Mutating a nanobody against a PqqD family protein

The target is a PqqD family protein from Coriobacteriales: MSTSTIHTMNSPAPRREVPMKIAKGFVRRAVGDSYMVVPVGMRTQDIPGVIALSETGDFIWRKLENGATEEELVDALLVEYDVDRQRAEAGVRGFVAELADKGWLED

The starting nanobody, numbered sequentially along its chain: QVQLQESGGGLVQAGGSLRLSCAASGSIFRNYENGWYRQAPGKQRELVAVIVDGDMFYADSVKGRFTISRDNAKNTVYLQMDSLRPEDTAVYYCNAEHLYMLGEEYWGQGTQVTVSS

Co-folded model of the target and the binder:
């Protein structure tokens, strides 16, 4: 990829308005009030156990399983929870960035 | 893994002040809640203060006397303790707890605060 493409992509990847989706290799389970994600296949080499999610973590994860932009995630949080937009934006940006850093989002 | 280390504890007279610091070996602010807890001898560990995204929450027993803050550039959380009382005597612990992934939490070893009458 040329240097011009790198300059064009100076904005953060999660802000390109392209839907983000959870990468393959995870199975989500919900049992009662417990939410967890089980790595499967090749993911078991990198992730030695299950990922327990908070209620809000699970809500975001579920939206990402179907694909969502950052704006869609923020809007969904504002509908579901009593939070202001700025806080929802910070939370979504933070969690999505972490998932991307871990390689848990589709390219 | 992130390691947390508290400092700033010690012996102080009632009415005095101390500032506790909690230094982290890596970033603990994106997606984390940061807190101070304390445990007096023979008592259960109790929440003192929490900071998340600039919002601060305090136990009723310390409101108006203690202030939590953080400096993201230094990876450090602070607890300013003013108007100290003998009942504030305890080991103080800092922690960082992930907002979305449960079990992702880190604790320091604790720092002793002793308030003499």
């Amino acid at each position: 990829m040329s240097t011009s493409t790198i300059h064009t992509m100076n904005s953060p990847a999660p802000r390109r308005e392209v839907p983000m989706k959870i990468a393959k290799g995870f199975v989500r389970r919900a049992v009662g009030d417990s939410y967890m994600v089980v790595p499967v296949g090749m993911r078991t080499q990198d992730i030695p156990g299950v990922i327990a999610l908070s209620e809000t973590g699970d809500f975001i994860w579920r939206k990402l399983e179907n694909g969502a932009t950052e704006e869609e995630l923020v809007d969904a949080l504002l509908v579901e929870y009593d939070v202001d937009r700025q806080r929802a934006e910070a939370g979504v940006r933070g969690f999505v960035a972490e998932l991307a850093d871990k390689g848990w989002l589709e390219d | 893994q992130v390691q947390l280390q508290e400092s700033g504890g010690g012996l102080v007279q009632a009415g005095g002040s101390l500032r506790l610091s909690c230094a982290a070996s890596g970033s603990i602010f994106r997606n984390y809640e940061n807190g101070w807890y304390r445990q007096a001898p023979g008592k259960q560990r109790e929440l003192v203060a929490v900071i998340v995204d600039g919002d601060m929450f305090y136990a009723d027993s310390v409101k108006g006397r203690f202030t939590i803050s953080r400096d993201n550039a230094k990876n450090t959380v602070y607890l300013q303790m003013d108007s100290l009382r003998p009942e504030d005597t305890a080991v103080y612990y800092c922690n960082a707890e992930h907002l979305y992934m449960l079990g992702e939490e880190y604790w320091g070893q604790g720092t002793q605060v002793t308030v003499s009458s």

All structures and binding outcomes here are computational predictions, not assay results.

The first candidate combines Y100L and L102S in the nanobody's CDR3, and predicted affinity decreases sharply. In the starting design, our initial reference, these residues form backbone hydrogen bonds with target S54 and A52, while the Y100 ring rests against target T56, G57 and F95. Smaller side chains may support this pairing less well, but the candidate cannot be placed reliably.

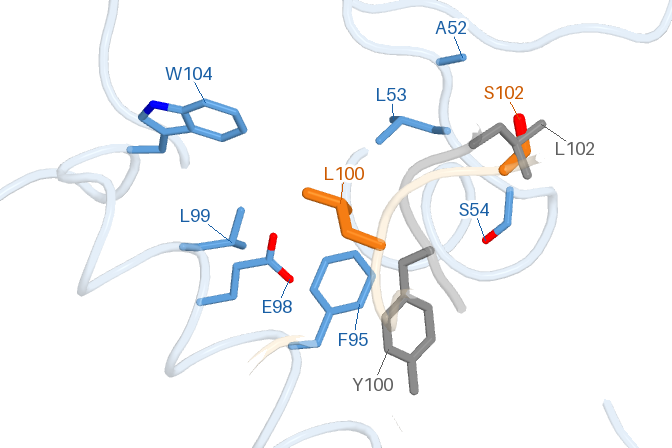
Y100L and L102S near target A52, L53, S54 and F95, with old side chains gray, new ones orange and target residues blue. The close-ups each come from a single predicted structure, whose polar contacts are dashed; a bond that most other predictions lack is treated as absent in the text.

Pairing D55Y in CDR2 with Y100Q is predicted to be very damaging. No dependable binding mode emerges. Tyrosine cannot reproduce D55's salt bridge to target R87, and polar glutamine is probably a weak substitute for a ring beside target F95.

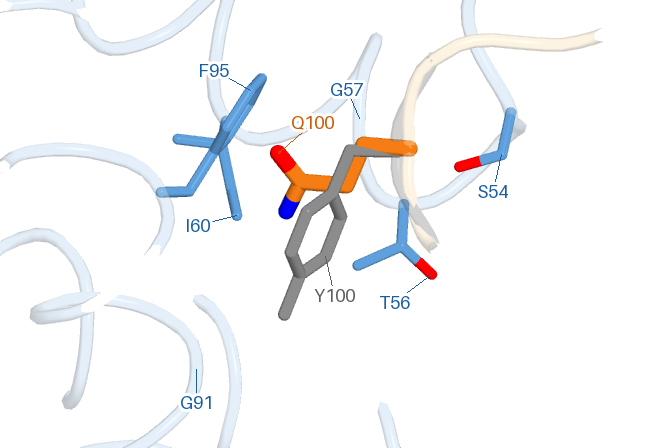
Y100Q laid onto the reference pose, with target S54, T56, I60 and F95.

With R30N in CDR1 and Y100E, the modelled interface deteriorates severely. R30's salt bridge to target D101 needs a positive charge, and glutamate would bring a negative one to Y100's largely nonpolar surroundings. Either could explain the uncertain placement.

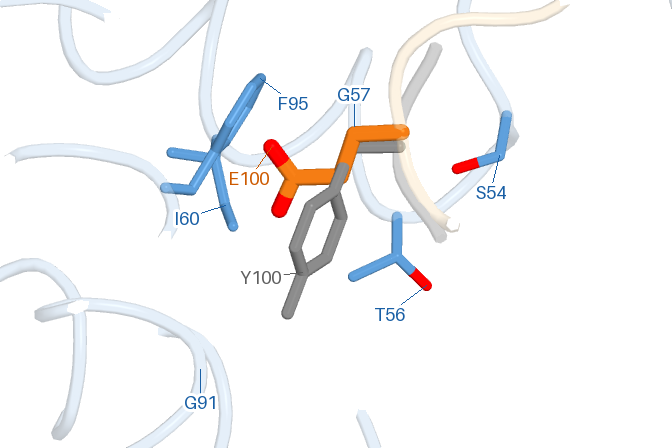
Y100E overlaid on the reference pose, among target T56, G57, I60 and F95.

N31Y in CDR1 plus H98N in CDR3 gives a much poorer predicted binder. Both original residues hydrogen bond to target E98, and N31 also bonds to the backbone of target G94 and F95. Altering both may loosen the hold on this helix, though the new contacts are unresolved.

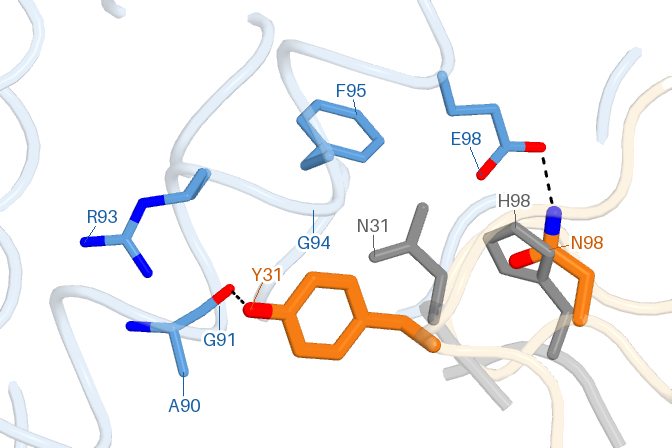
N31Y and H98N beside target G94, F95 and E98.

N31L with D55Y is expected to reduce affinity greatly. Leucine's side chain cannot make N31's hydrogen bonds, and the charge facing target R87 is removed again. The model finds no convincing arrangement.

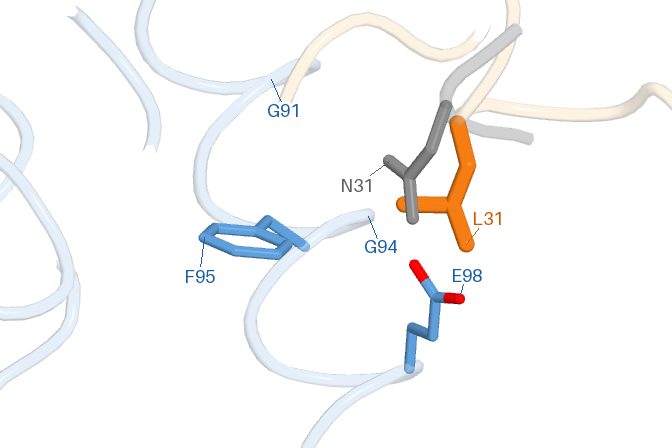
N31L next to target G91, G94, F95 and E98.

Combining N31Y with L102N makes the modelled interface improve markedly, and this candidate becomes the reference. Y31 gives up the asparagine's hydrogen bonds to lie against target E98 and D101, bonding to the latter. N102 keeps the backbone bond to target A52 without leucine's side-chain packing.

CDR2 also resettles: V52 meets target A90, D53 bonds to target R93, and D55 switches its salt bridge from target R87 to R93. The nanobody's E33 takes over at R87. Neither mutation can claim sole credit, but N31Y's earlier showing suggests that its partner mutation matters.

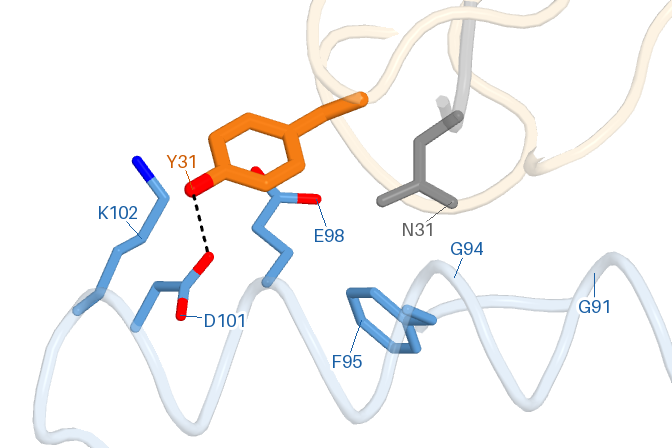
N31Y with target G94, F95, E98 and D101.

The next candidate adds F57Y in CDR2 and M101L in CDR3, and predicted affinity falls steeply. F57 normally leans on target Q86, R87 and A90, while M101 reaches target I51, F95 and W104. An extra hydroxyl or a shorter, branched chain might fit badly, but there is no trustworthy structure to tell.

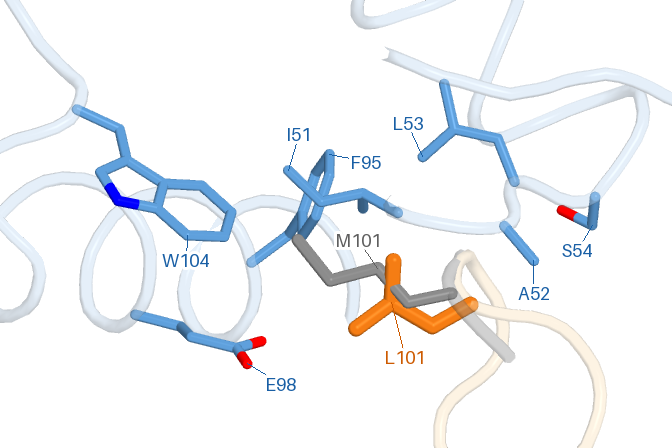
M101L near target I51, L53, F95 and W104.

Y100L together with M101L is a far poorer predicted binder. L100 retains the backbone bond to target S54 and touches target L53, F95 and E98, but leaves T56, G57, I60 and G91. L101 only grazes target I51, A52 and S54. Hydrophobicity alone seems insufficient here, and shape and reach probably count.

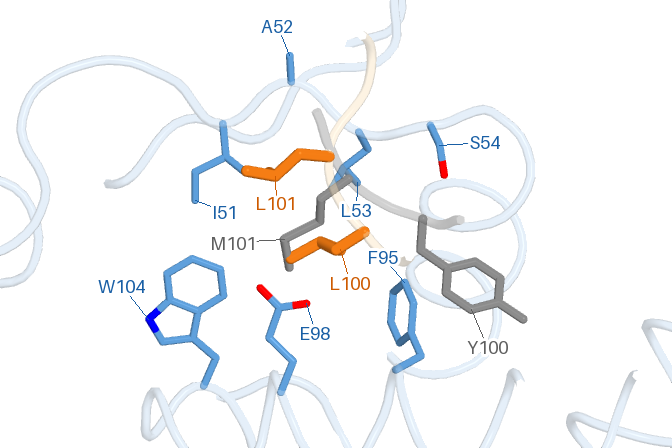
Y100L and M101L with target I51, L53, S54, F95 and W104.

F57Y paired with L99F in CDR3 is predicted to be highly damaging. L99 contributes a backbone bond to target S54, which phenylalanine could in principle keep, but the complex is too uncertain to read. F57Y recurs in this setback, hinting that its hydroxyl is unwelcome.

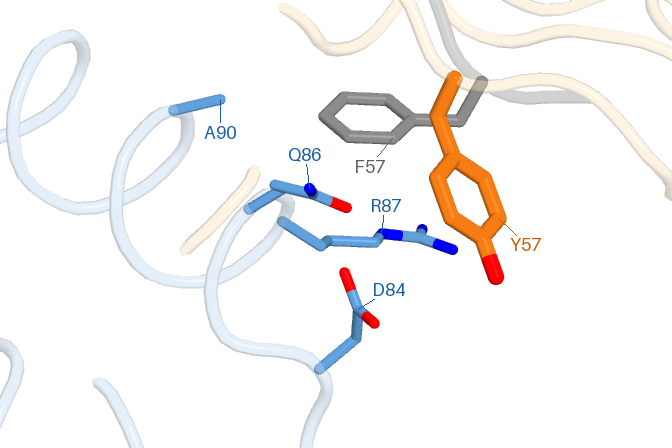
F57Y facing target D84, Q86, R87 and A90.

Introducing D55F and N102F is expected to reduce affinity substantially. Phenylalanine cannot sustain D55's salt bridge to target R93, and a ring at 102 might crowd the backbone pairing with target A52. Without a settled binding mode, both remain conjectures.

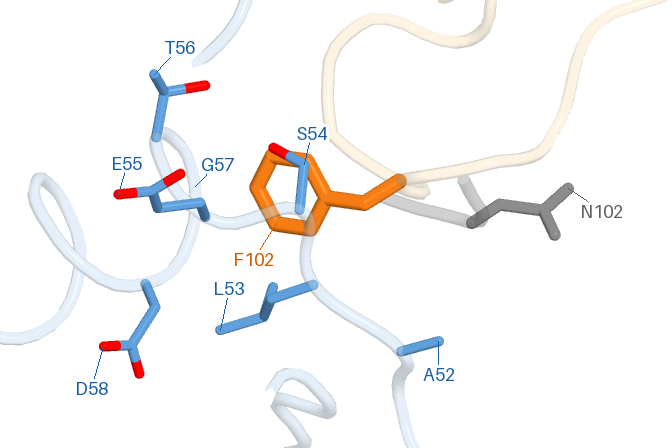
N102F superimposed on the reference pose, by target A52, L53 and S54.

Under Y31L and H98D, the modelled interface deteriorates badly. Leucine lacks the hydroxyl for bonding to target D101, and aspartate puts a negative charge where H98 bonded to the acidic target E98. Repulsion is plausible, although the new geometry is undetermined.

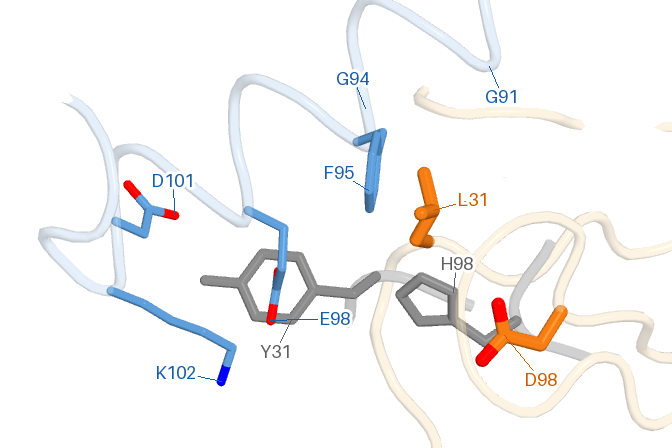
Y31L and H98D near target F95, E98 and D101.

H98N with L99F brings a large decrease in predicted affinity. N98 still hydrogen bonds to target E98 but loses histidine's packing against that residue and target F95. F99 keeps its backbone bond and adds contact with target T56, while D53 loses its backbone bond to target R93. The histidine ring may supply a fit that a hydrogen bond alone cannot.

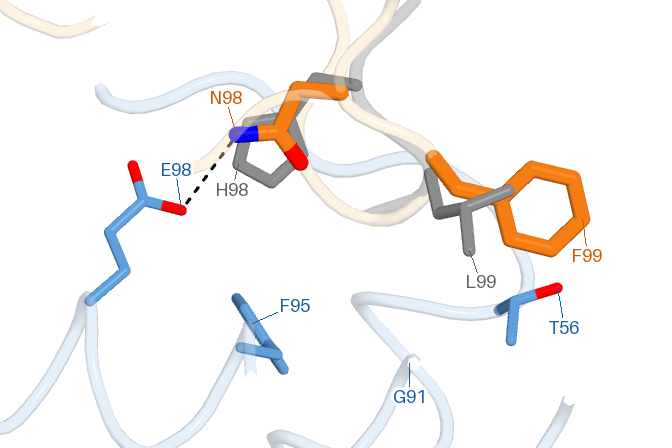
H98N and L99F with target T56, G91, F95 and E98.

D53Y in CDR2 alongside Y100P yields a poorer predicted binder. Y53 lies along target R93, G94 and A97 but forfeits the salt bridge and backbone bond to R93. P100 still bonds to target S54 and touches G57 and F95, yet misses T56, I60 and G91. The neighboring L99 also loses its bond to target S54.

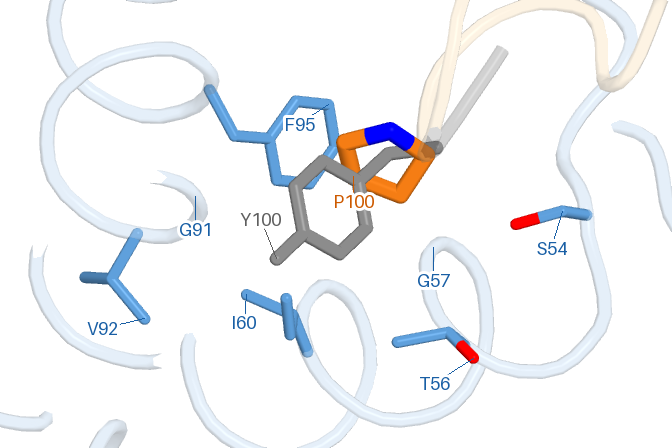
Y100P among target S54, G57, I60 and F95.

E33L in CDR1 combined with L99F is predicted to be advantageous, and both carry forward into the reference. L33 trades a salt bridge with target R87 for nonpolar contact with target A90 and G91. F99 nestles among target T56, L77, R87 and G91, with backbone bonds to S54 and T56.

The nanobody shifts, bringing framework L47 and CDR2's V50 onto target Q86, while D53 lets go of target R93. Since L99F fared badly with other partners, the two hydrophobic residues may work together, though neither was tested alone.

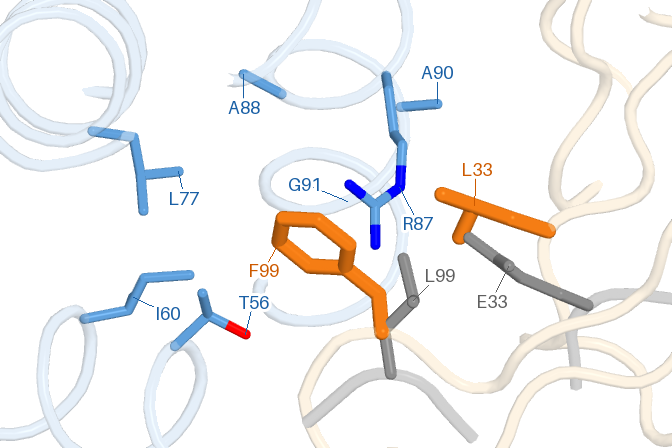
E33L and L99F with target T56, L77, R87, A90 and G91.

With D53I and A59S, both in CDR2, predicted affinity decreases. Position 53 goes from skimming target A97 to skimming R93, G94 and A97, and position 59 stays marginal at target Q86. D55 loses its packing against target R93, but these small differences do not clearly explain the result.

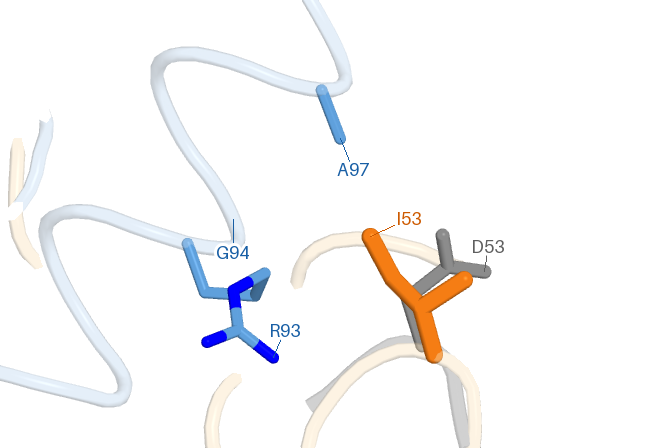
D53I beside target R93, G94 and A97.

M101L and G103S in CDR3 are expected to reduce affinity considerably. Methionine's firm contact with target I51 and L53 becomes glancing, and S103 merely brushes target S54, where glycine had no steady contact. H98 gains a bond to target E98, but F99 slips off target L77. Once more, leucine appears to be a poor stand-in for methionine.

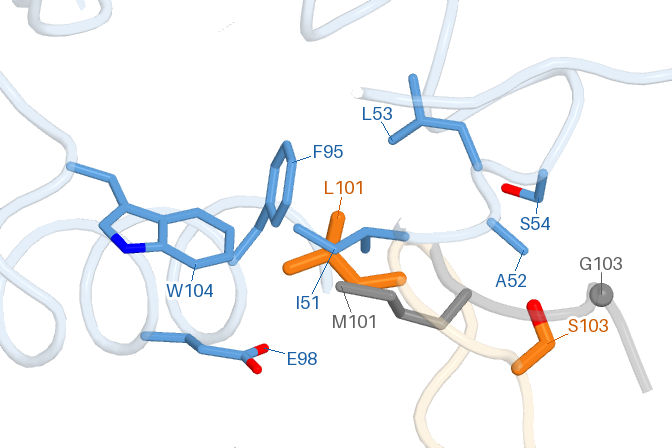
M101L and G103S near target I51, L53, S54 and F95.

The best design overall carries N31Y, E33L, L99F and L102N. It is a much better predicted binder than the start, with a confidently modelled interface: QVQLQESGGGLVQAGGSLRLSCAASGSIFRYYLNGWYRQAPGKQRELVAVIVDGDMFYADSVKGRFTISRDNAKNTVYLQMDSLRPEDTAVYYCNAEHFYMNGEEYWGQGTQVTVSS

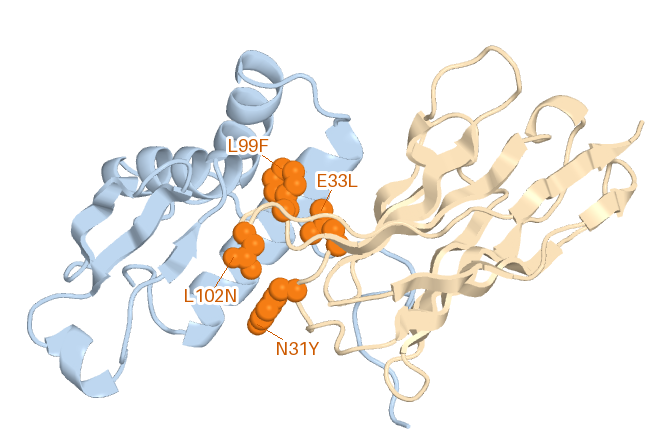
The final complex, with the target pale blue, the nanobody pale orange and mutated side chains as orange spheres.

Against this target, the predictions favor a CDR3 that hydrogen bonds through its backbone to target S54 and carries large side chains: phenylalanine at 99 reaching target L77, tyrosine at 100 against target F95, and flexible methionine at 101 on target I51 and L53. The target helix around A90 suits the nanobody's nonpolar L33, V50, V52 and F57. Around that patch, the predictions favor complementary polar groups, with the nanobody's R30 and Y31 meeting target D101, its D55 meeting target R93, and its E97 meeting target R87.

They disfavor replacing the nanobody's Y100 or H98, putting leucine at 101 or tyrosine at 57, and exchanging D55 for an aromatic residue. Every candidate changed two positions, so these preferences are inferences, and a mutation that disappoints with one partner can belong to a better predicted binder with another.